The target is the antibiotic biosynthesis monooxygenase of Fimbriiglobus ruber.

Target sequence: MFVSGITATAEDGSIVGQGDPDAKATQALKNIEVDRHLDSHACHAEVIRYKIAEGWEPAFEDAYRQAQTYLAKLPHCLGYELTRCLKESNRYVLLIRWESVDGHMKGFRGSPAFQPFVALIAPFFKQIEEMEHYEPTGIELTKAA

Starting minibinder sequence: SSEEEMLRIFNKLQLILSSLENKADEEDDEEAKKIVERLQKILYDAMREFFGEEEFDDFVEKF

The two are predicted to dock like this:
């Protein structure tokens, strides 16, 4: 538990380690120990592949443009991206990165955001070709532009 | 087809309800929130019946 009062954030919004190197090192070690309790905290990717009926692509993208507002509100959603196949412009992949299994299952599915999100994409649900969940392998790199 | 027409109607209605929900949230309009939530439930149940309850529930559970 921690208390707010400086610029670095702790559990209750308190600022940690302002101007004190020993306090920063202590907080970093505490964060590492929290990460090592990963049973329900392991991050994962949700991947959904669509083949959209021809002529429905604008409506599909409009639905997701609106649905993303529900994901954007969720602190446990680390990011998302809807991509369209270069070769077949009616094929899409949605990637959602979840901070943890609990963040996904309790934070999203148990929240008031879940039903409105699902409702927006429901007209397209029979056009899902694949929906699966993937754990990171650690093999990744993002290079700065 | 009548199935395609219903899909178009559901798509448009969901966009409208979502926009109204976002506006009610932005304005902190609690009465509007309650009305929108009631309409969302009605439409959700209608879509569930239209697609088939078992198939729709399976879709929801995978997400």
């Amino acid at each position: 538990m921690f208390v707010s009062g400086i610029t670095a954030t702790a559990e209750d919004g308190s600022i940690v380690g302002q101007g004190d190197p020993d306090a920063k090192a202590t907080q970093a070690l505490k964060n590492i120990e929290v990460d090592r309790h990963l049973d329900s905290h392991a991050c994962h990717a949700e991947v959904i592949r669509y083949k959209i009926a021809e002529g429905w692509e604008p409506a599909f993208e409009d639905a997701y443009r609106q649905a993303q507002t529900y994901l954007a509100k969720l602190p446990h959603c680390l990011g998302y991206e809807l991509t369209r196949c270069l070769k077949e412009s009616n094929r899409y992949v949605l990637l959602i990165r979840w901070e943890s299994v609990d963040g996904h299952m309790k934070g999203f599915r148990g929240s008031p955001a879940f039903q409105p999100f699902v409702a927006l994409i429901a007209p397209f649900f029979k056009q899902i070709e694949e929906m699966e969940h993937y754990e990171p392998t650690g093999i990744e790199l993002t290079k700065a532009a | 087809s009548s199935e395609e027409e219903m899909l178009r109607i559901f798509n448009k209605l969901q966009l409208i309800l979502s926009s109204l929900e976002n506006k009610a949230d932005e304005e902190d309009d609690e009465e509007a929130k309650k009305i929108v939530e009631r309409l969302q439930k009605i439409l959700y149940d209608a879509m569930r019946e239209f697609f088939g309850e078992e198939e729709f529930d399976d879709f929801v559970e995978k997400f």

All structures and binding effects here are model predictions, and experiments might show otherwise.

The first design combines Arg8His in the binder's helix 1 with Phe59Tyr in helix 3. Against the starting sequence, the predicted binding outcome is a wash. His8 rests on target Trp56, as arginine does. Tyr59 keeps target Phe125 but trades Val118, Ala122 and Ile128 for Lys126, whose salt bridge passes from binder Glu55 to Glu3. The starting sequence remains the incumbent, the best design so far and the base for further mutations.

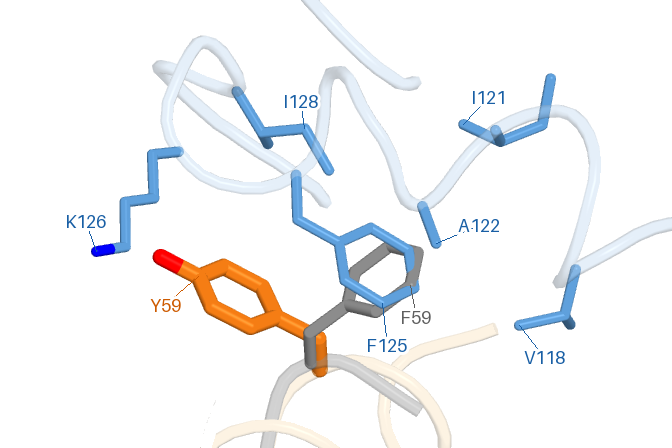
Phe59Tyr is shown with the old side chain gray, the new one orange, and target residues including Val118, Phe125 and Lys126 blue. Here and below, any dashes link polar atoms that lie close in one sampled model; some don't hold up in repeat predictions, and the text doesn't count them.

When Gln14Tyr in helix 1 and Tyr44Gln in helix 2 are modeled, the complex is greatly destabilized. In the incumbent, Gln14 lies against target Ala119 and Leu120, and Tyr44 against target Gln115. The mutant cannot be placed reliably on the target, so there are no new contacts to explain the loss. Both mutations are discarded.

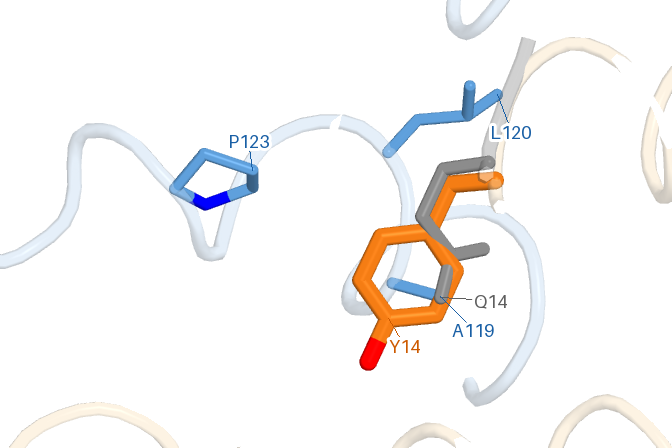
Gln14Tyr is shown with target Ala119, Leu120 and Pro123.

With Glu4Pro and Phe59Ser, the predicted complex seems far more loosely bound. Glu4, early in helix 1, leans on target Trp56, which proline only grazes. Phe59 covers target Val118, Ala122, Phe125 and Ile128, whereas serine reaches only Phe125. A small polar group probably buries this hydrophobic patch poorly, and proline may disturb the helix, but the effects cannot be separated. The incumbent stands.

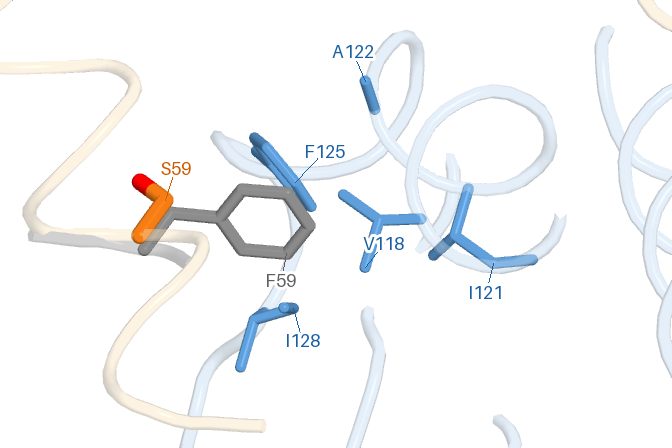
Phe59Ser is shown with target Val118, Ala122, Phe125 and Ile128.

As a result of Phe51Val in helix 2 and Val60Tyr in helix 3, much predicted affinity is lost. Phe51 spans target Ala122, Pro123 and Phe125, while the shorter valine finds no lasting partner. Tyr60 keeps target Phe114 and adds Val118, but lacks the backbone hydrogen bond that Val60 makes to target Arg109. Either loss could matter, and neither mutation is kept.

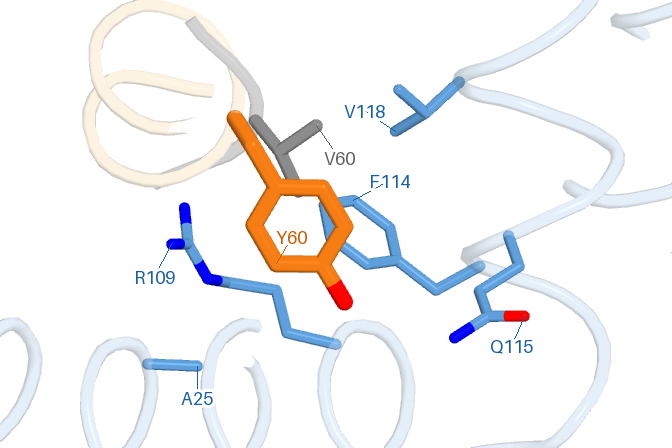
Val60Tyr is shown with target Arg109, Phe114 and Val118, the old binder superimposed on the new pose.

The binder with Met47Gln and Phe59Tyr is predicted to outbind the incumbent. In helix 2, Met47 sits against target Ala119 and Ala122; glutamine instead hydrogen-bonds to the Ala119 backbone. Position 59 narrows its contacts to target Phe125, and binder Leu7 shifts from target Trp56 to Pro123. Because Phe59Tyr brings no gain alongside Arg8His, the new hydrogen bond is a plausible cause, although Met47Gln is not tested alone. This design becomes the incumbent.

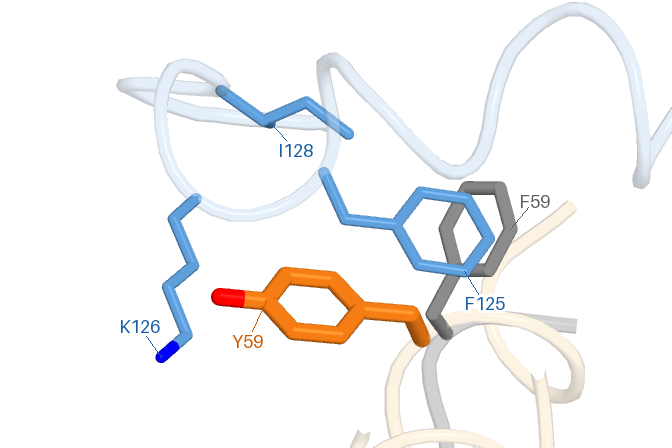
Phe59Tyr is shown with target Phe125, Lys126 and Ile128, the old binder superimposed on the new pose.

Here Glu21Tyr and Tyr44Leu lower predicted binding. In helix 1, Tyr21 still touches target Tyr70 but loses the glutamate's hydrogen bond to it. Leu44 keeps target Gln115 and exchanges Val118 for Ala119. Leucine may cover this target helix less well than a broad aromatic ring, though either mutation could contribute. The pair is dropped.

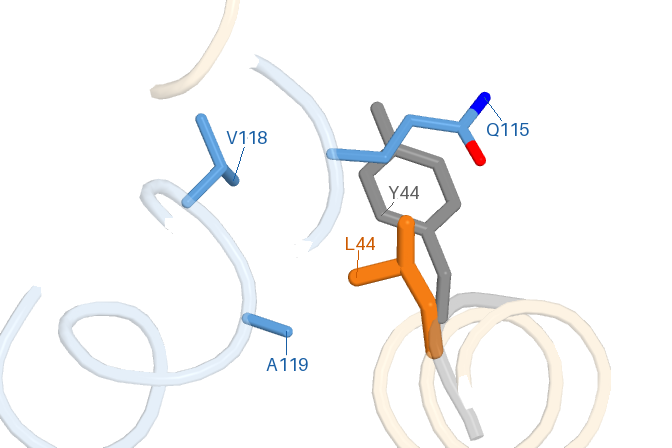
Tyr44Leu is shown with target Gln115, Val118 and Ala119.

For Lys41Thr and Tyr44Gln, both in helix 2, the computed outcome against the incumbent is a loss. Lys41 only brushes target Gln115, and threonine has no steady contact. Gln44 hydrogen-bonds to both the side chain and backbone of target Gln115 and touches Ala119, but gives up Val118. The new polar bonds apparently do not repay the loss of the ring, though the β-branched threonine may also weaken the helix. Neither is retained.

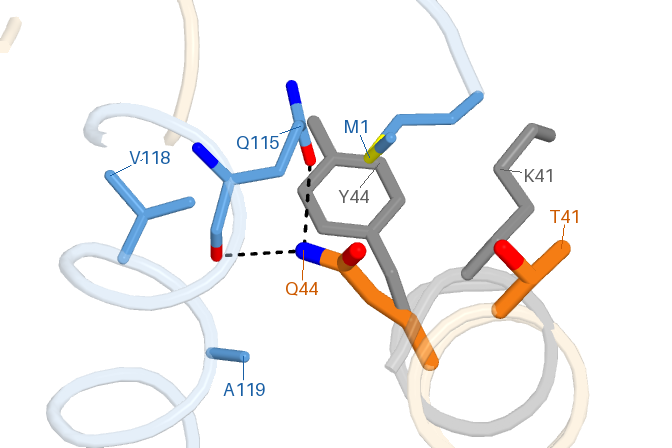
Tyr44Gln and Lys41Thr are shown with target Gln115, Val118 and Ala119.

When Gln14Val and Asp57Trp are modeled, the stability of the complex is essentially unaffected. Valine loses the glutamine's contact with target Pro116 but preserves those with Ala119 and Leu120, nonpolar partners that plausibly suit it. Position 57, in helix 3, has no persistent target contact as either residue. The incumbent is unchanged.

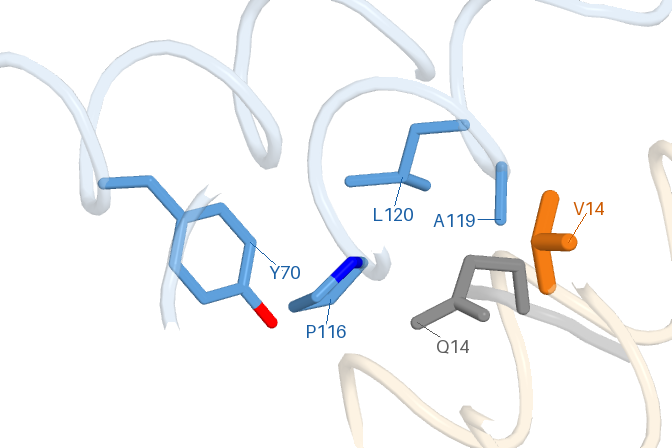
Gln14Val is shown with target Pro116, Ala119 and Leu120.

With Gln14Lys and Gln40Asn, the modeled complex seems much more loosely bound. Lys14 retains target Ala119 and Leu120, like valine, but brings a charge to that nonpolar surface. Gln40, in helix 2, hydrogen-bonds to target Tyr70 and rests on Pro116; asparagine, one methylene shorter, holds neither. Lost reach is a likely factor, and the charge may add to it. The design is set aside.

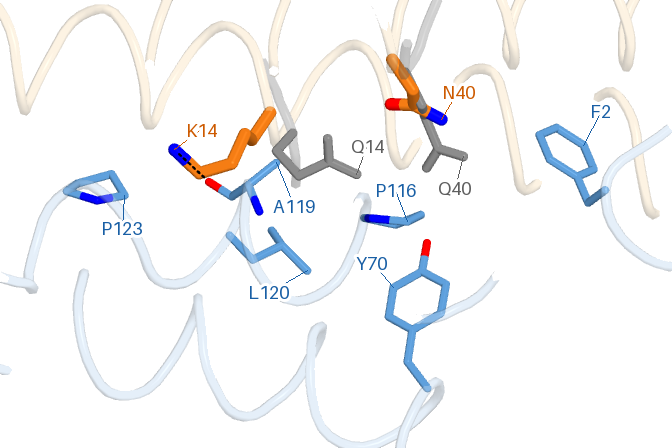
Gln14Lys and Gln40Asn are shown with target Tyr70, Pro116, Ala119 and Leu120.

As a result of Gln14Val and Glu21Ser, predicted affinity is neither appreciably gained nor lost. Val14 again keeps target Ala119 and Leu120. Ser21 gives up the hydrogen bond to target Tyr70 and scarcely reaches the ring. That bond therefore looks dispensable, and its loss is an unlikely sole explanation for the Glu21Tyr and Tyr44Leu result. The incumbent stays.

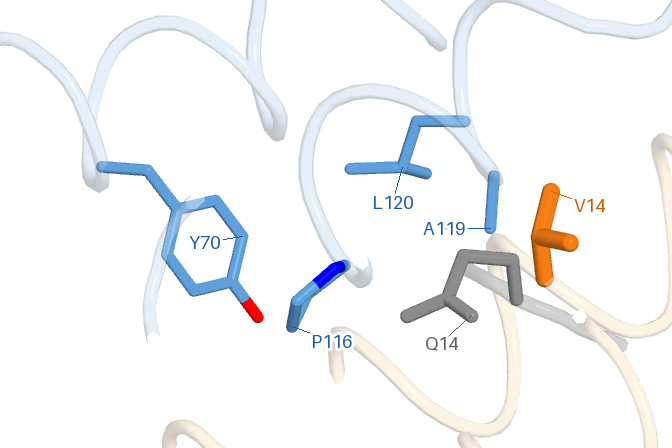
Gln14Val is shown with target Tyr70, Pro116, Ala119 and Leu120.

The binder with Tyr44Lys and Val60Ile is predicted to underperform the incumbent by a wide margin. Tyr44 normally lies on target Gln115 and Val118, and Val60 on target Phe114 and Phe125. No trustworthy bound arrangement emerges for the mutant, so contacts cannot supply a cause, although both positions also figure in earlier losses. Both mutations are rejected.

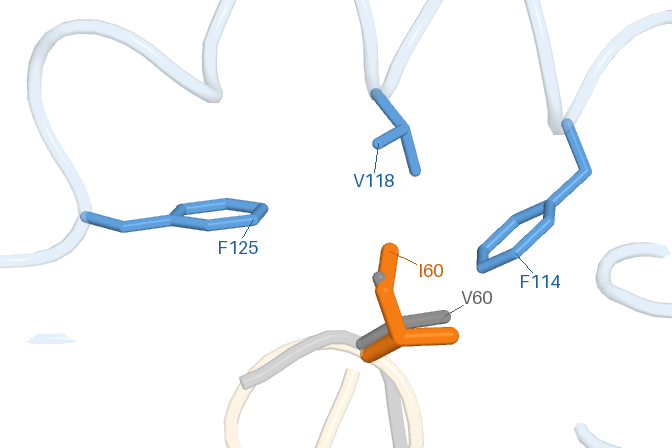
Val60Ile is shown with target Phe114, Val118 and Phe125.

Here Ser18Val in helix 1 and Lys62Met in helix 3 keep predicted binding about steady. Valine loses the serine's hydrogen bond to target Tyr70 and its contact with Gln66, but stays against Tyr70 and adds Leu120. Met62 keeps target Met131 and also reaches Ile128. Added nonpolar contact may offset the lost polar bond. Neither mutation is carried forward.

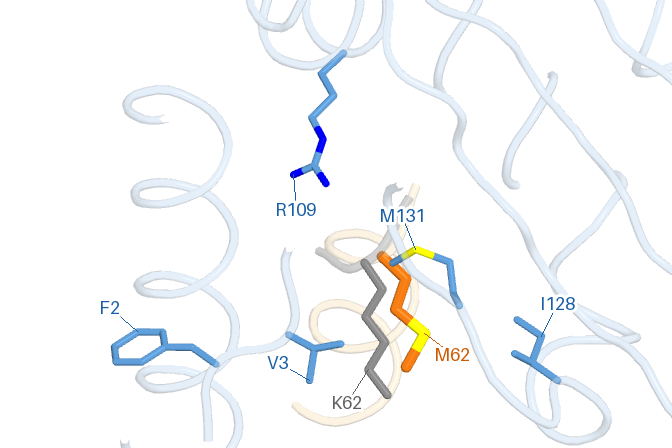
Lys62Met is shown with target Arg109, Ile128 and Met131.

For Asn11Gln and Phe51Trp, the predicted outcome relative to the incumbent is a loss. In helix 1, position 11 exchanges contact with target Pro123 for a hydrogen bond to the backbone of target Ala59. Trp51 meets target Ala122, Phe125 and Lys126, just as phenylalanine does. These contacts do not clearly explain the decline, though the bulkier indole may fit less comfortably. The incumbent holds.

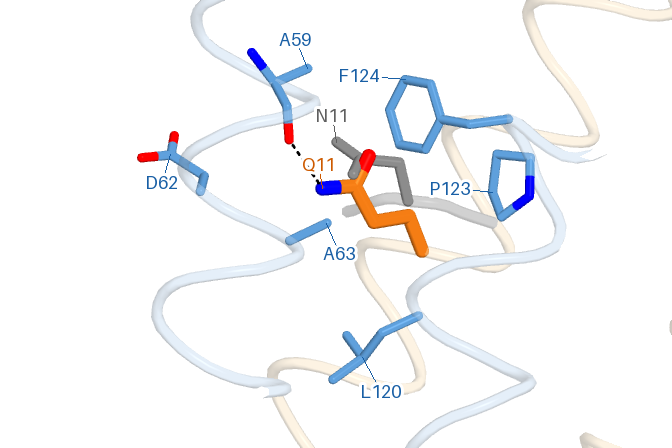
Asn11Gln is shown with target Ala59, Asp62 and Pro123.

When Glu3Trp and Val60Glu are modeled, the complex is strongly destabilized. Glu3, near the start of helix 1, forms a salt bridge with target Lys126, which tryptophan merely skims. Glu60 keeps target Phe114 but loses Phe125. Removing a charge pair and placing a carboxylate beside an aromatic patch could each be costly, and the design is discarded.

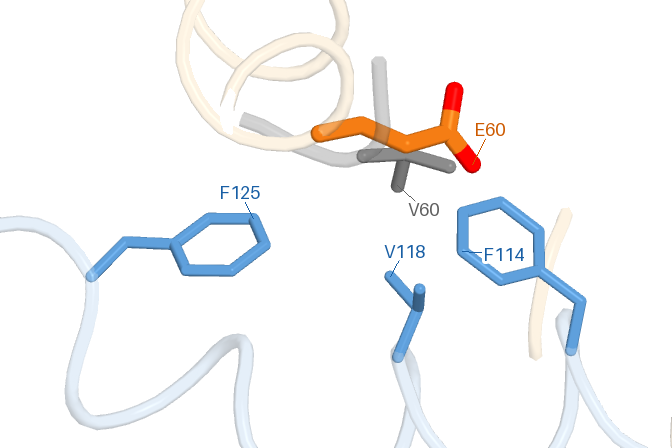
Val60Glu is shown with target Phe114, Val118 and Phe125.

With Arg8Ser and Glu55Val, the predicted complex seems about as tightly bound. Serine, like arginine and histidine, touches target Trp56, suggesting that position 8 needs neither length nor charge. Glu55, in helix 3, has only a marginal contact with target Lys126, so little is given up when valine makes none. The incumbent is retained.

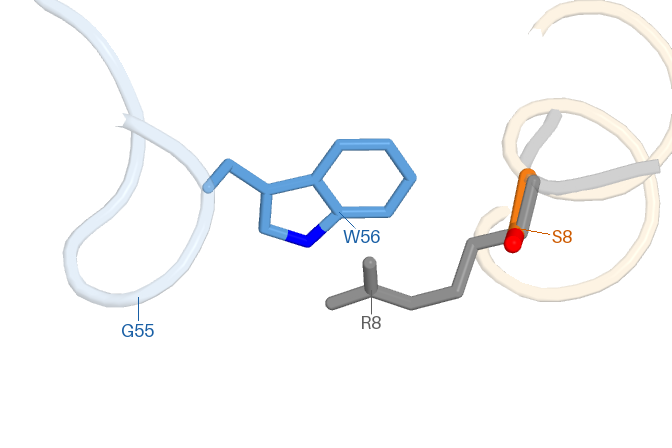
Arg8Ser is shown with target Gly55 and Trp56.

As a result of Leu15Ile in helix 1 and Phe63Ile at the C terminus, predicted affinity is gained. Ile15 keeps target Gln66 and trades Leu120 for Asp62 and Ala63. Ile63 retains target Phe114, Ile121, Phe125 and Met131 and a backbone hydrogen bond to His104, but loses Ile48, Phe117, Ile128 and the bond to Arg109. Meanwhile, the backbone of binder Val60 bonds to target Arg109, and binder Asn11 to the backbone of target Ala59. The pair may let the binder seat better, though neither mutation can be credited alone. This design becomes the incumbent.

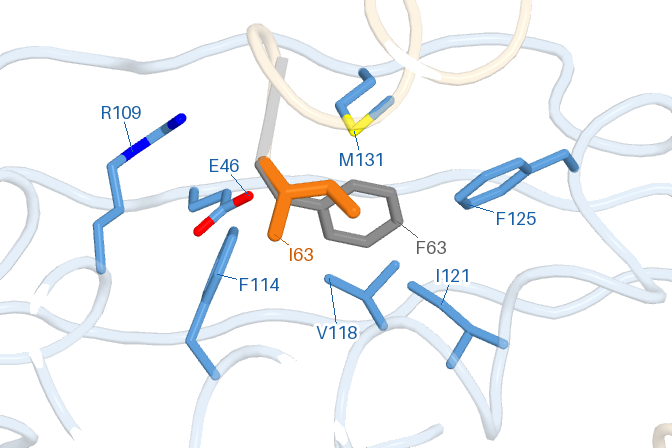
Phe63Ile is shown with target Phe114, Ile121, Phe125 and Met131.

The best design overall carries Leu15Ile, Met47Gln, Phe59Tyr and Phe63Ile. It is predicted to bind far better than the starting sequence, and its interface is modeled with confidence.

Final sequence: SSEEEMLRIFNKLQIILSSLENKADEEDDEEAKKIVERLQKILYDAQREFFGEEEFDDYVEKI

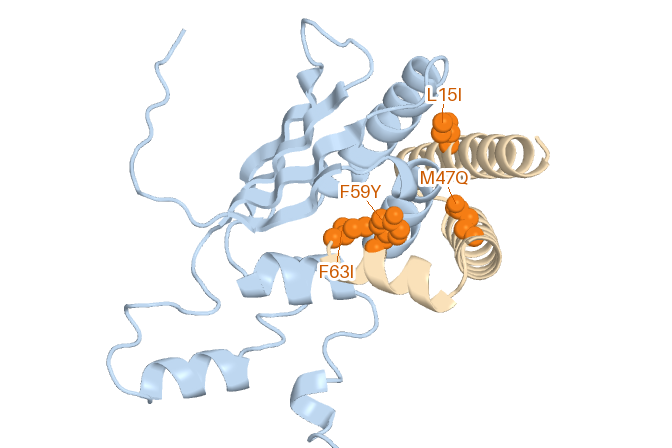
The final complex is shown with the target pale blue, the binder pale orange, and side chains that differ from the start as orange spheres.

The predictions favor a binder that covers the target's largely hydrophobic stretch from Phe114 to Met131, using aromatic rings at binder positions 44, 51 and 59 and compact aliphatic side chains at 60 and 63. They also favor amides with suitable reach: Gln40 to target Tyr70, Gln47 to the backbone of target Ala119, and Asn11 to that of target Ala59. Binder Ile15 suits the target helix bearing Asp62, Ala63 and Gln66. Binder positions 8, 18, 21, 55, 57 and 62 appear more tolerant, and position 14 accepts valine.

Because the mutations come in pairs, individual cautions remain inferences. The predictions most consistently disfavor replacing binder Tyr44 or Val60. They also argue against shrinking or enlarging Phe51, shortening Gln40, and removing the Glu3 salt bridge, and against proline at 4, lysine or tyrosine at 14, and serine at 59. On the whole, they favor hydrogen bonds added around the hydrophobic patch while the binder's rings stay in place over it.